The starting design is a nanobody of 117 residues, modelled against a DUF4873 domain-containing protein from Pseudonocardia. Every structure and outcome described here comes from prediction, and no binding has been measured.

Target sequence: MDEDDYAGPATVEVAGRELAVWARMVAVFEPTDGQTHWSGRLNSDHTLHELLDGSSTEITLRTTDGRATGKIGDPDPWGRYRVTGTGHPPFPPAPFPPAPVPLS

Starting nanobody: QVQLQESGGGLVQPGGSLRLSCAASGSIFSSNAMGWYRQAPGKQRELVAAINTNGYTTYADSVKGRFTISRDNAKNTVYLQMNSLKPEDTAVYYCTAVNLRTDRQYWGQGTQVTVSS

Structure prediction before any mutation:
């Protein structure tokens, strides 16, 4: 089930600049490397590519509940940027899903 | 009820031009990226062009330099100007809108473009 663990406002910090974005993100613990991996998509009223050098992909992503360093990728056809990181995500994990309805 | 309405399709000779229009409701237009996909018989639907609310544009390699997407905020309309048309551009062209916060996607009914001598 591909549900977002976080959907809401965030701030991208790169090259001494800040840009407000709307972020949709998930985090997954990966047993094979023992690390949490997080990823998401960022949308902004301003184009992020004007802030990026093209050779540097490191950013800091911040929400009210945390911050983390990640890497930003090329935009999709709608101008949304993919972001990925390893370790503690910049958001709290989603609550556990509701208990399943018992099958009869 | 139609949320996206395409127009401007038709028959055109190679080298000719057409302008497609897609009228959207104001709420769809103001909160969504807009774009065009096309589908030729027996082929997968492919992105042609897209334009974000912030002005970011994307074009398929096969149409770069020939097609231009634009949006008219006063008319809640997105346009696809298609120049130097080729027979391989023949397809049904679909307008689409994508809400960038929710990923909800809307599709128009499609308009036929036929490029033939």
């Amino acid at each position: 089930m591909d549900e977002d663990d976080y959907a809401g406002p965030a701030t991208v910090e790169v090259a001494g600049r800040e840009l407000a974005v709307w972020a949709r993100m998930v985090a997954v613990f990966e047993p094979t490397d023992g690390q949490t991996h997080w990823s998401g998509r960022l949308n902004s009223d301003h184009t992020l590519h004007e802030l990026l050098d093209g050779s540097s992909t490191e950013i800091t992503l911040r929400t009210t509940d945390g911050r983390a360093t990640g890497k930003i990728g090329d935009p999709d056809p709608w101008g949304r940027y993919r972001v990925t990181g390893t370790g503690h995500p910049p958001f709290p994990p989603a609550p556990f899903p509701p208990a399943p309805v018992p099958l009869s | 009820q139609v949320q996206l309405q395409e127009s401007g399709g038709g028959l055109v000779q190679p080298g000719g031009s057409l302008r497609l229009s897609c009228a959207a409701s104001g709420s769809i237009f103001s909160s969504n990226a807009m774009g065009w996909y096309r589908q030729a018989p027996g082929k997968q639907r492919e992105l042609v062009a897209a334009i974000n609310t912030n002005g970011y544009t994307t074009y398929a390699d096969s149409v770069k330099g020939r097609f231009t997407i634009s949006r008219d905020n006063a008319k809640n309309t997105v346009y696809l100007q298609m120049n130097s048309l080729k027979p391989e551009d023949t397809a049904v062209y679909y307008c689409t809108a994508v809400n960038l916060r929710t990923d909800r996607q809307y599709w128009g009914q499609g308009t036929q473009v036929t490029v033939s001598s």

Residues are numbered sequentially along each chain, not by an antibody scheme. The nanobody gathers around a target loop bearing Trp78, which touches binder Ala33, Tyr37, Ala50, Asn52, Val98 and Leu100. The binder's CDR2 hydrogen bonds to the target backbone at Ser44, Pro77 and Trp78. Its CDR3 lies against the target's strands, where binder Asp103 forms salt bridges with Arg24, Arg41 and Arg80. Each design below is made from the best so far, called the working design, and compared with it.

The first design swaps binder threonine 58 to serine. This CDR2 threonine rests on target Pro77 and hydrogen bonds to its backbone. The design ranks higher and becomes the working design. Serine keeps both interactions, and binder Tyr56 now touches target Trp78. The hydroxyl appears to be the useful part, and shedding the methyl group may let CDR2 settle more closely.

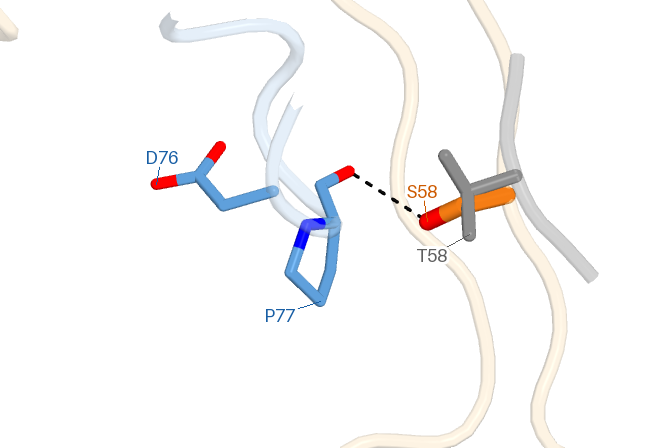
Threonine 58 to serine near target Asp76 and Pro77, with the old side chain gray, the new one orange and target residues blue. In every panel, a dashed line is a polar contact in that particular model; the description keeps to bonds found in a majority of the models.

In CDR3, leucine 100 lies against target Asn43, Trp78 and Arg80. Swapping it to lysine is computed to be strongly unfavorable, and the complex has no reliable predicted arrangement. A likely reason is that lysine brings a positive charge beside Arg80 while giving up leucine's compact nonpolar surface.

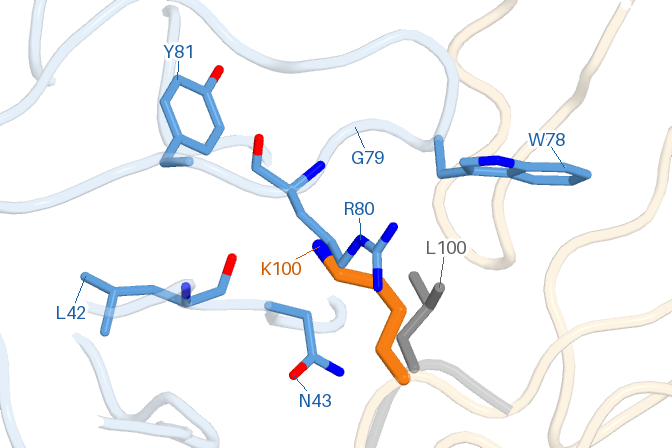
Leucine 100 to lysine, overlaid on the earlier pose near target Asn43, Trp78 and Arg80.

The next design combines valine 98 to leucine with aspartate 103 to glutamate. In the working design, the valine touches target Trp78, while the aspartate leans on Arg24 and pairs with Arg24 and Arg80. The combination is computed to be favorable, and both swaps are carried forward. Leu98 stays on Trp78. Glu103 keeps the aspartate's contacts and also reaches Arg41, though it approaches the like charge of target Asp4. An extra carbon may improve the reach of either side chain, but their contributions cannot be separated.

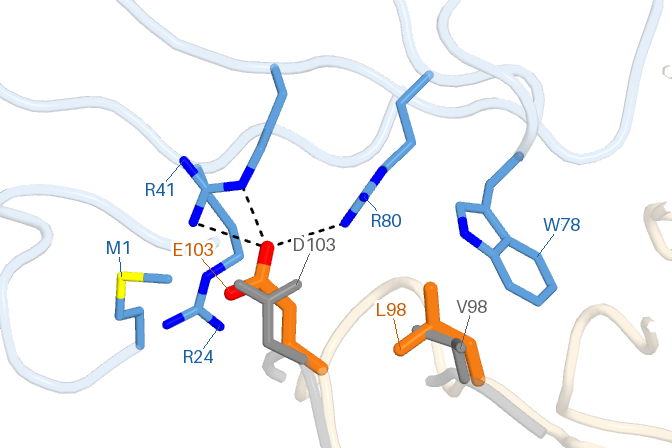
Valine 98 to leucine and aspartate 103 to glutamate, with target Arg24, Arg41, Trp78 and Arg80.

Binder asparagine 54, in CDR2, hydrogen bonds to the backbone of target Ser44 and sits against Asp45. With a swap to aspartate, the design ranks lower. Asp54 still bonds to Ser44, but no longer through the target's backbone, and the Asp45 contact disappears. Losing the amide's hydrogen bond donor may matter, as may placing one acid near another.

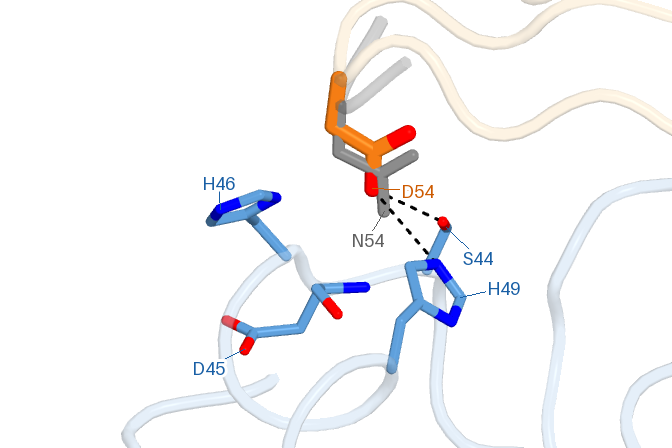
Asparagine 54 to aspartate, beside target Ser44, Asp45 and His46.

Another design swaps the same asparagine 54 to arginine, again replacing the amide that contacts Ser44 and Asp45. This is computed to be unfavorable. Arginine touches Asp45 without forming a salt bridge and loses the Ser44 bond. The bonds from binder Asn52 and Tyr56 to the target backbone at Trp78 and Asp76 also vanish. Since both charges fare worse, the position probably favors a short, neutral amide that fits the backbone.

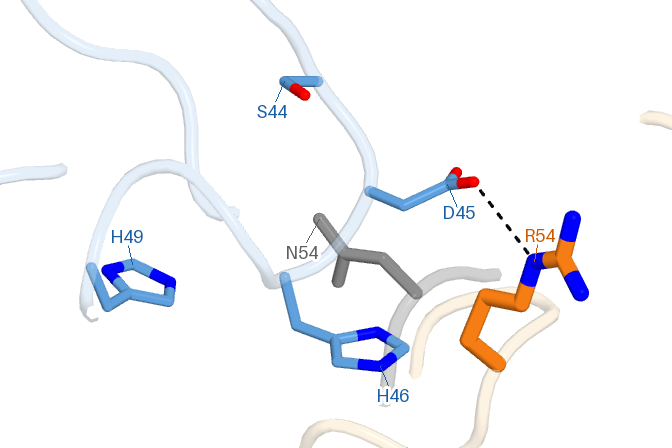
Asparagine 54 to arginine, beside target Ser44, Asp45 and His46.

Alanine 33 to tyrosine is then paired with arginine 101 to phenylalanine. The CDR1 alanine touches target Trp78, and the CDR3 arginine lies on Trp22 while its backbone bonds to Arg24. The design ranks far lower, and its placement on the target is uncertain. Tyrosine may crowd the space Trp78 occupies, although the swap at 101 could also be responsible.

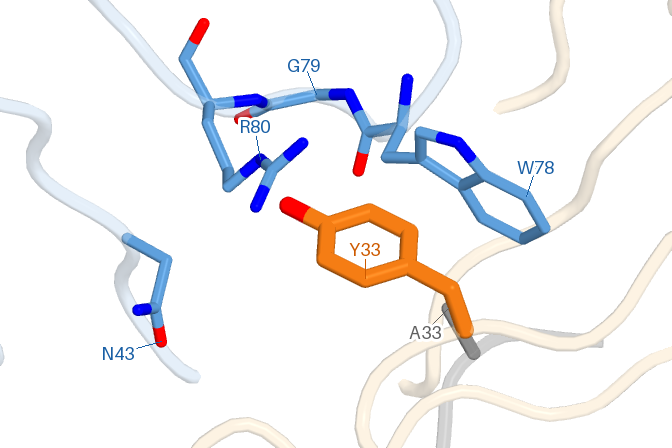
Alanine 33 to tyrosine, overlaid on the earlier pose near target Asn43, Trp78 and Arg80.

Within CDR3, one design takes leucine 100 to phenylalanine and glutamate 103 to aspartate. The leucine contacts target Asn43 and Arg80, with a backbone hydrogen bond to Asn43, and the glutamate pairs with Arg24, Arg41 and Arg80. Together the swaps are computed to be very unfavorable. Phe100 adds a contact with Trp22 but loses the Asn43 bond. Asp103 retains the salt bridges but no longer rests on Arg24. Binder Asn52 and Tyr56 also lose their bonds to the target backbone, suggesting that one or both swaps shift the whole binder slightly.

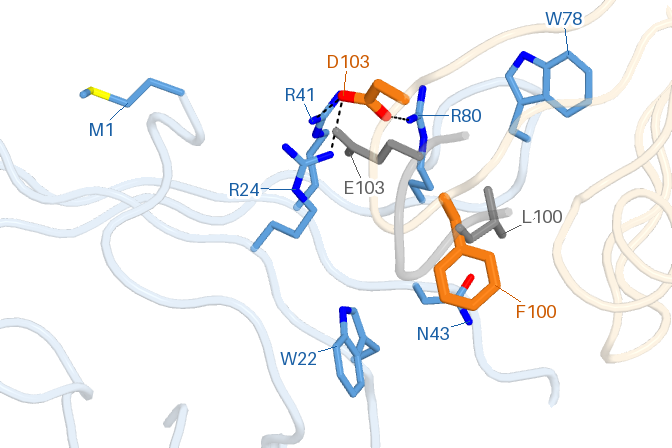
Leucine 100 to phenylalanine and glutamate 103 to aspartate, with target Trp22, Arg24, Arg41, Asn43 and Arg80.

The following design joins alanine 33 to tryptophan with tyrosine 56 to arginine. The alanine borders target Trp78, while the CDR2 tyrosine covers Pro75, Trp78 and Gly79 and bonds to the backbone of Asp76. It ranks much lower, with no dependable model of the complex. A bulky residue at 33 could obstruct Trp78, and a flexible, charged arginine could be a poor substitute for a flat ring on this loop. Neither effect is tested alone.

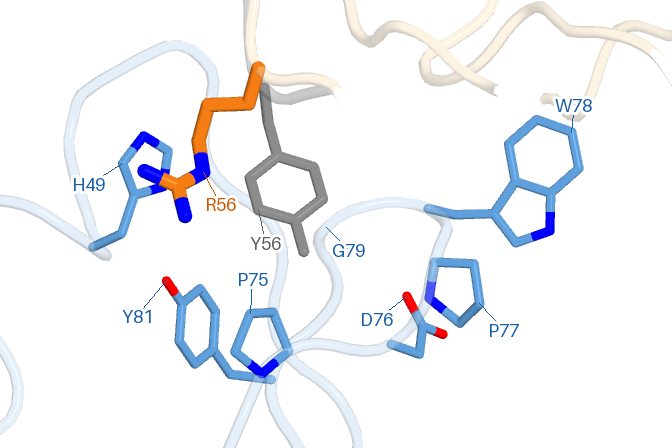
Tyrosine 56 to arginine, overlaid on the earlier pose along the target loop from Pro75 to Gly79.

Binder glycine 35, at the end of CDR1, only grazes target Trp78. Its swap to leucine is computed to be highly unfavorable, and the prediction settles on no convincing binding mode. The absence of a side chain here probably leaves room that the tryptophan, or the binder residues around it, need.

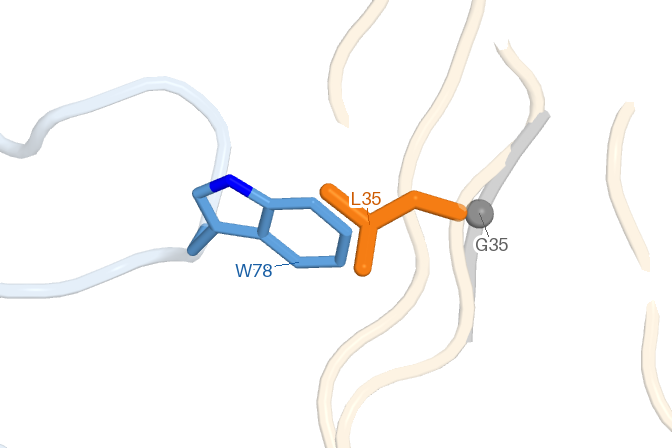
Glycine 35 to leucine, overlaid on the earlier pose beside target Trp78.

Swapping glutamate 103 to glycine removes the side chain that pairs with target Arg24, Arg41 and Arg80 and lies near Asp4. The resulting design ranks far lower. Glycine makes no lasting contact with the target, and binder Tyr56 loses its bond to Asp76. Attraction to the arginine cluster seems to outweigh any repulsion from Asp4, and glycine may also loosen CDR3.

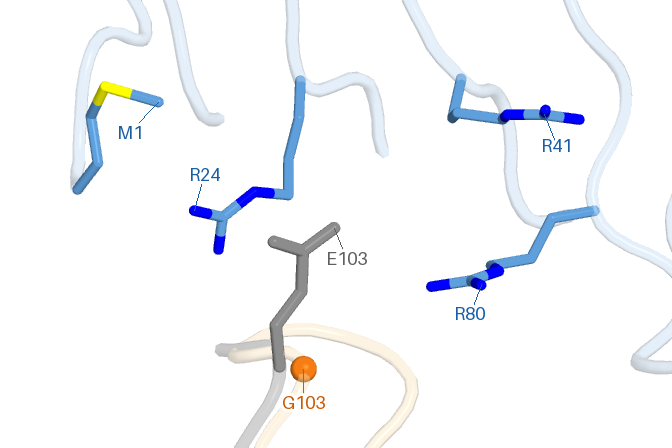
Glutamate 103 to glycine, facing target Arg24, Arg41 and Arg80.

Next comes arginine 101 to tryptophan, at the binder position that rests on target Trp22 and bonds through its backbone to Arg24. The swap is computed to be strongly unfavorable. Tryptophan preserves both interactions, and the only loss elsewhere is the closeness of binder Glu103 to target Asp4, which should be harmless. The contacts do not explain this result.

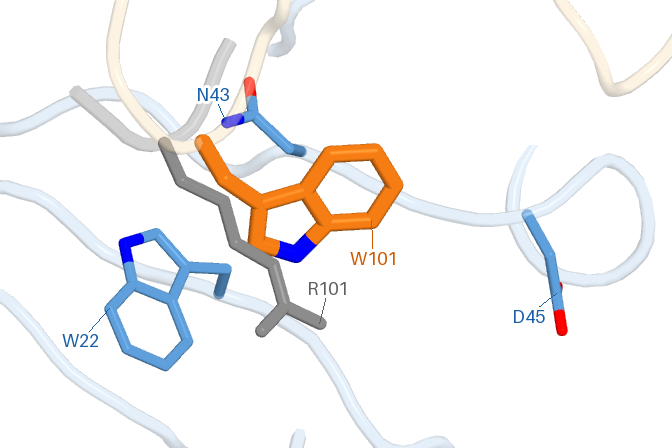
Arginine 101 to tryptophan, with target Trp22, Asn43 and Asp45.

A CDR1 design swaps alanine 33 to valine and glycine 35 to phenylalanine. The alanine lies against target Trp78, and the glycine just brushes it. This design ranks much lower and cannot be placed on the target with confidence. Crowding is again plausible, but enlarging position 35 was already costly alone, so valine's own effect remains unknown.

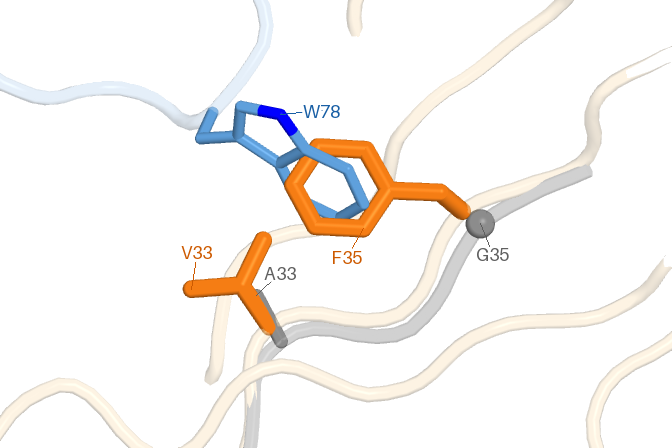
Alanine 33 to valine and glycine 35 to phenylalanine, overlaid on the earlier pose beside target Trp78.

Also in CDR1, asparagine 32 has no consistent contact with the target. Swapping it to serine is computed to be favorable, and this becomes the working design. Serine stays clear of the target too. Elsewhere, binder Tyr37 gains a contact with Trp78, while Tyr56 loses its contact with Trp78 and its bond to Asp76. The benefit may come indirectly from the shape of CDR1, though the contacts give no clear reason. That Asp76 bond, lost in several poorer designs, appears dispensable.

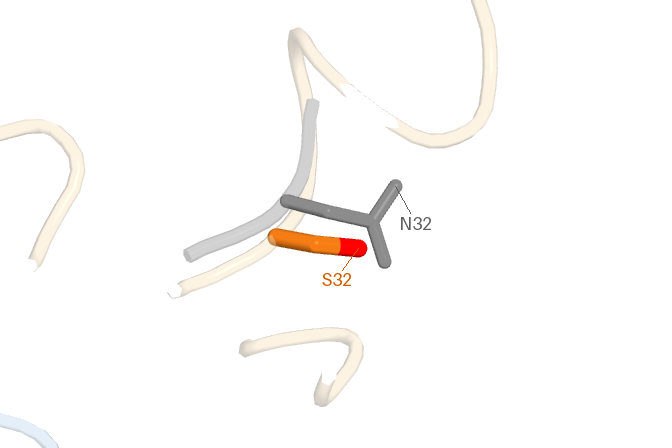
Asparagine 32 to serine, with no target residue close enough to be drawn.

Binder serine 58 still sits on target Pro77 and bonds to its backbone. When it is swapped to aspartate, the design ranks far lower and yields no trustworthy pose. A carboxylate cannot donate a hydrogen bond to proline's carbonyl as a hydroxyl can, and burying its charge is probably costly.

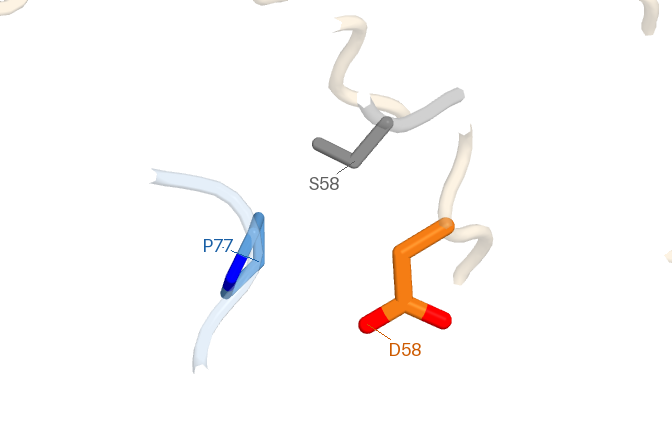
Serine 58 to aspartate, beside target Pro77.

In CDR3, leucine 98 now touches both Trp78 and Arg80 of the target. A swap to phenylalanine is computed to be very unfavorable, leaving the binder's position unresolved. Valine and leucine are both accommodated here, so the rigid, wider ring probably exceeds the available space.

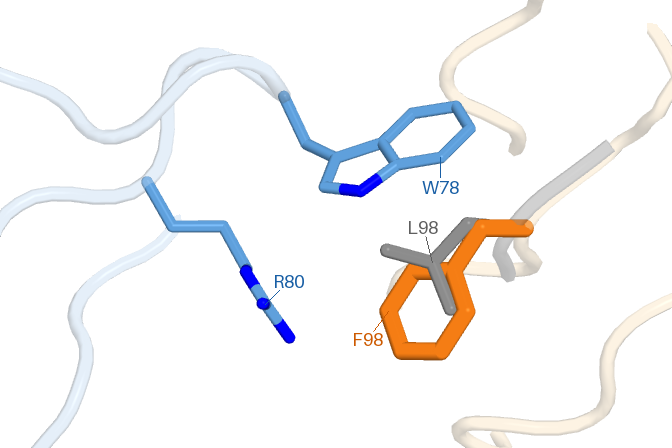
Leucine 98 to phenylalanine, overlaid on the earlier pose near target Trp78 and Arg80.

Serine 58 to methionine replaces the binder's small hydroxyl group against target Pro77 with a long nonpolar side chain. The design ranks much lower, with no well-defined complex. Threonine and serine both supply a hydrogen bond donor, which methionine and aspartate lack, so the position seems to need a hydroxyl in a small package.

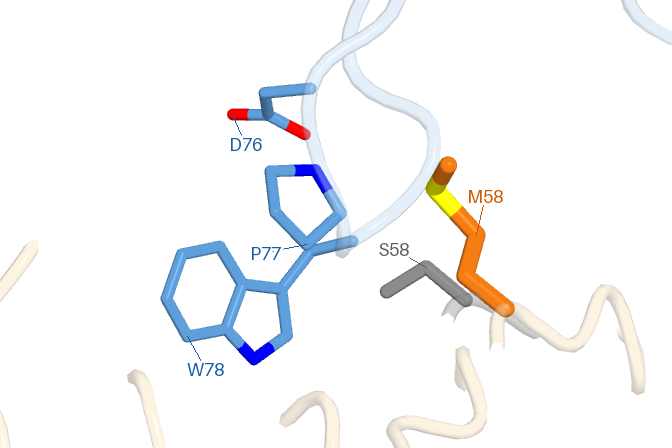
Serine 58 to methionine, with target Asp76, Pro77 and Trp78.

Asparagine 52 to tyrosine is combined with leucine 100 to histidine. The CDR2 asparagine bonds to the backbone of target Trp78 and touches Gly79, while the leucine lies on Asn43 and Arg80. The pair is computed to be strongly unfavorable, and no reliable binding geometry emerges. Tyrosine may be too long to keep the backbone bond, and histidine may be a poor replacement for leucine's nonpolar surface. Either could account for the drop.

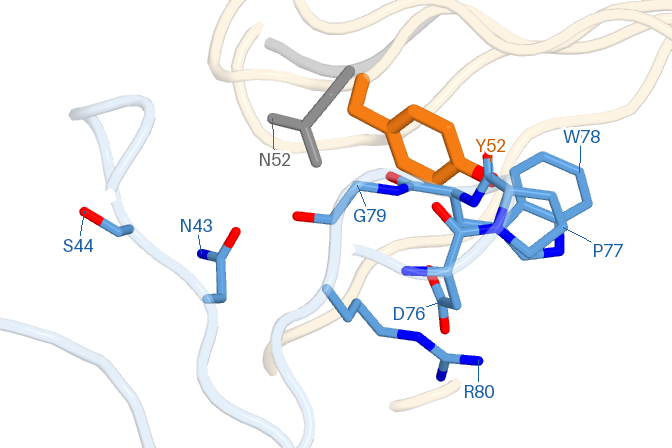
Asparagine 52 to tyrosine, overlaid on the earlier pose near target Asn43, Trp78 and Gly79.

The best design overall therefore carries asparagine 32 to serine, threonine 58 to serine, valine 98 to leucine and aspartate 103 to glutamate. It ranks far higher than the starting design, and its interface is predicted with confidence.

Final nanobody: QVQLQESGGGLVQPGGSLRLSCAASGSIFSSSAMGWYRQAPGKQRELVAAINTNGYTSYADSVKGRFTISRDNAKNTVYLQMNSLKPEDTAVYYCTALNLRTERQYWGQGTQVTVSS

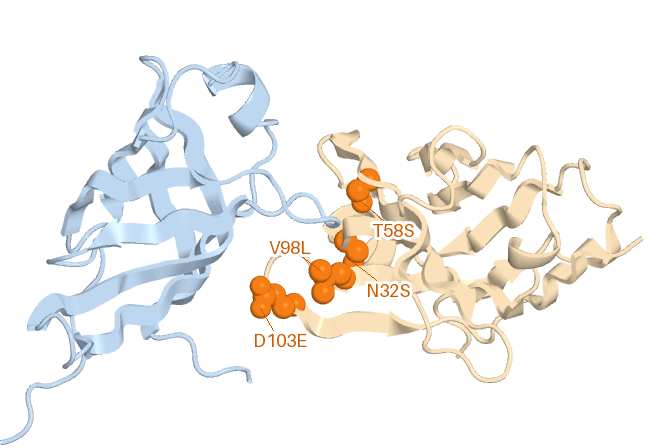
The final complex, with the target pale blue, the binder pale orange and the side chains that differ from the start as orange spheres.

For this target, the predictions favor a binder that leaves room for Trp78 and lines that space with binder Ala33, Tyr37, Leu47, Ala50, Thr96 and Leu98. They favor glycine at 35 and a moderate aliphatic side chain at 98. Alanine at 33 and leucine at 100 are the safest choices, although most alternatives were tried only in pairs.

Around this center, the predictions favor neutral polar groups that meet the target's backbone: Asn52 at Trp78, Asn54 at Ser44 and His46, and Ser58 at Pro77, with Tyr56 lying over the neighboring loop surface. They also favor an acid at 103, glutamate in the best design, facing target Arg24, Arg41 and Arg80, along with Arg101 against target Trp22 and serine at 32 just outside the interface. The changes they disfavor are added bulk around Trp78, a charge at 54, 58 or 100, methionine at 58, tryptophan at 101 and removal of the acid at 103.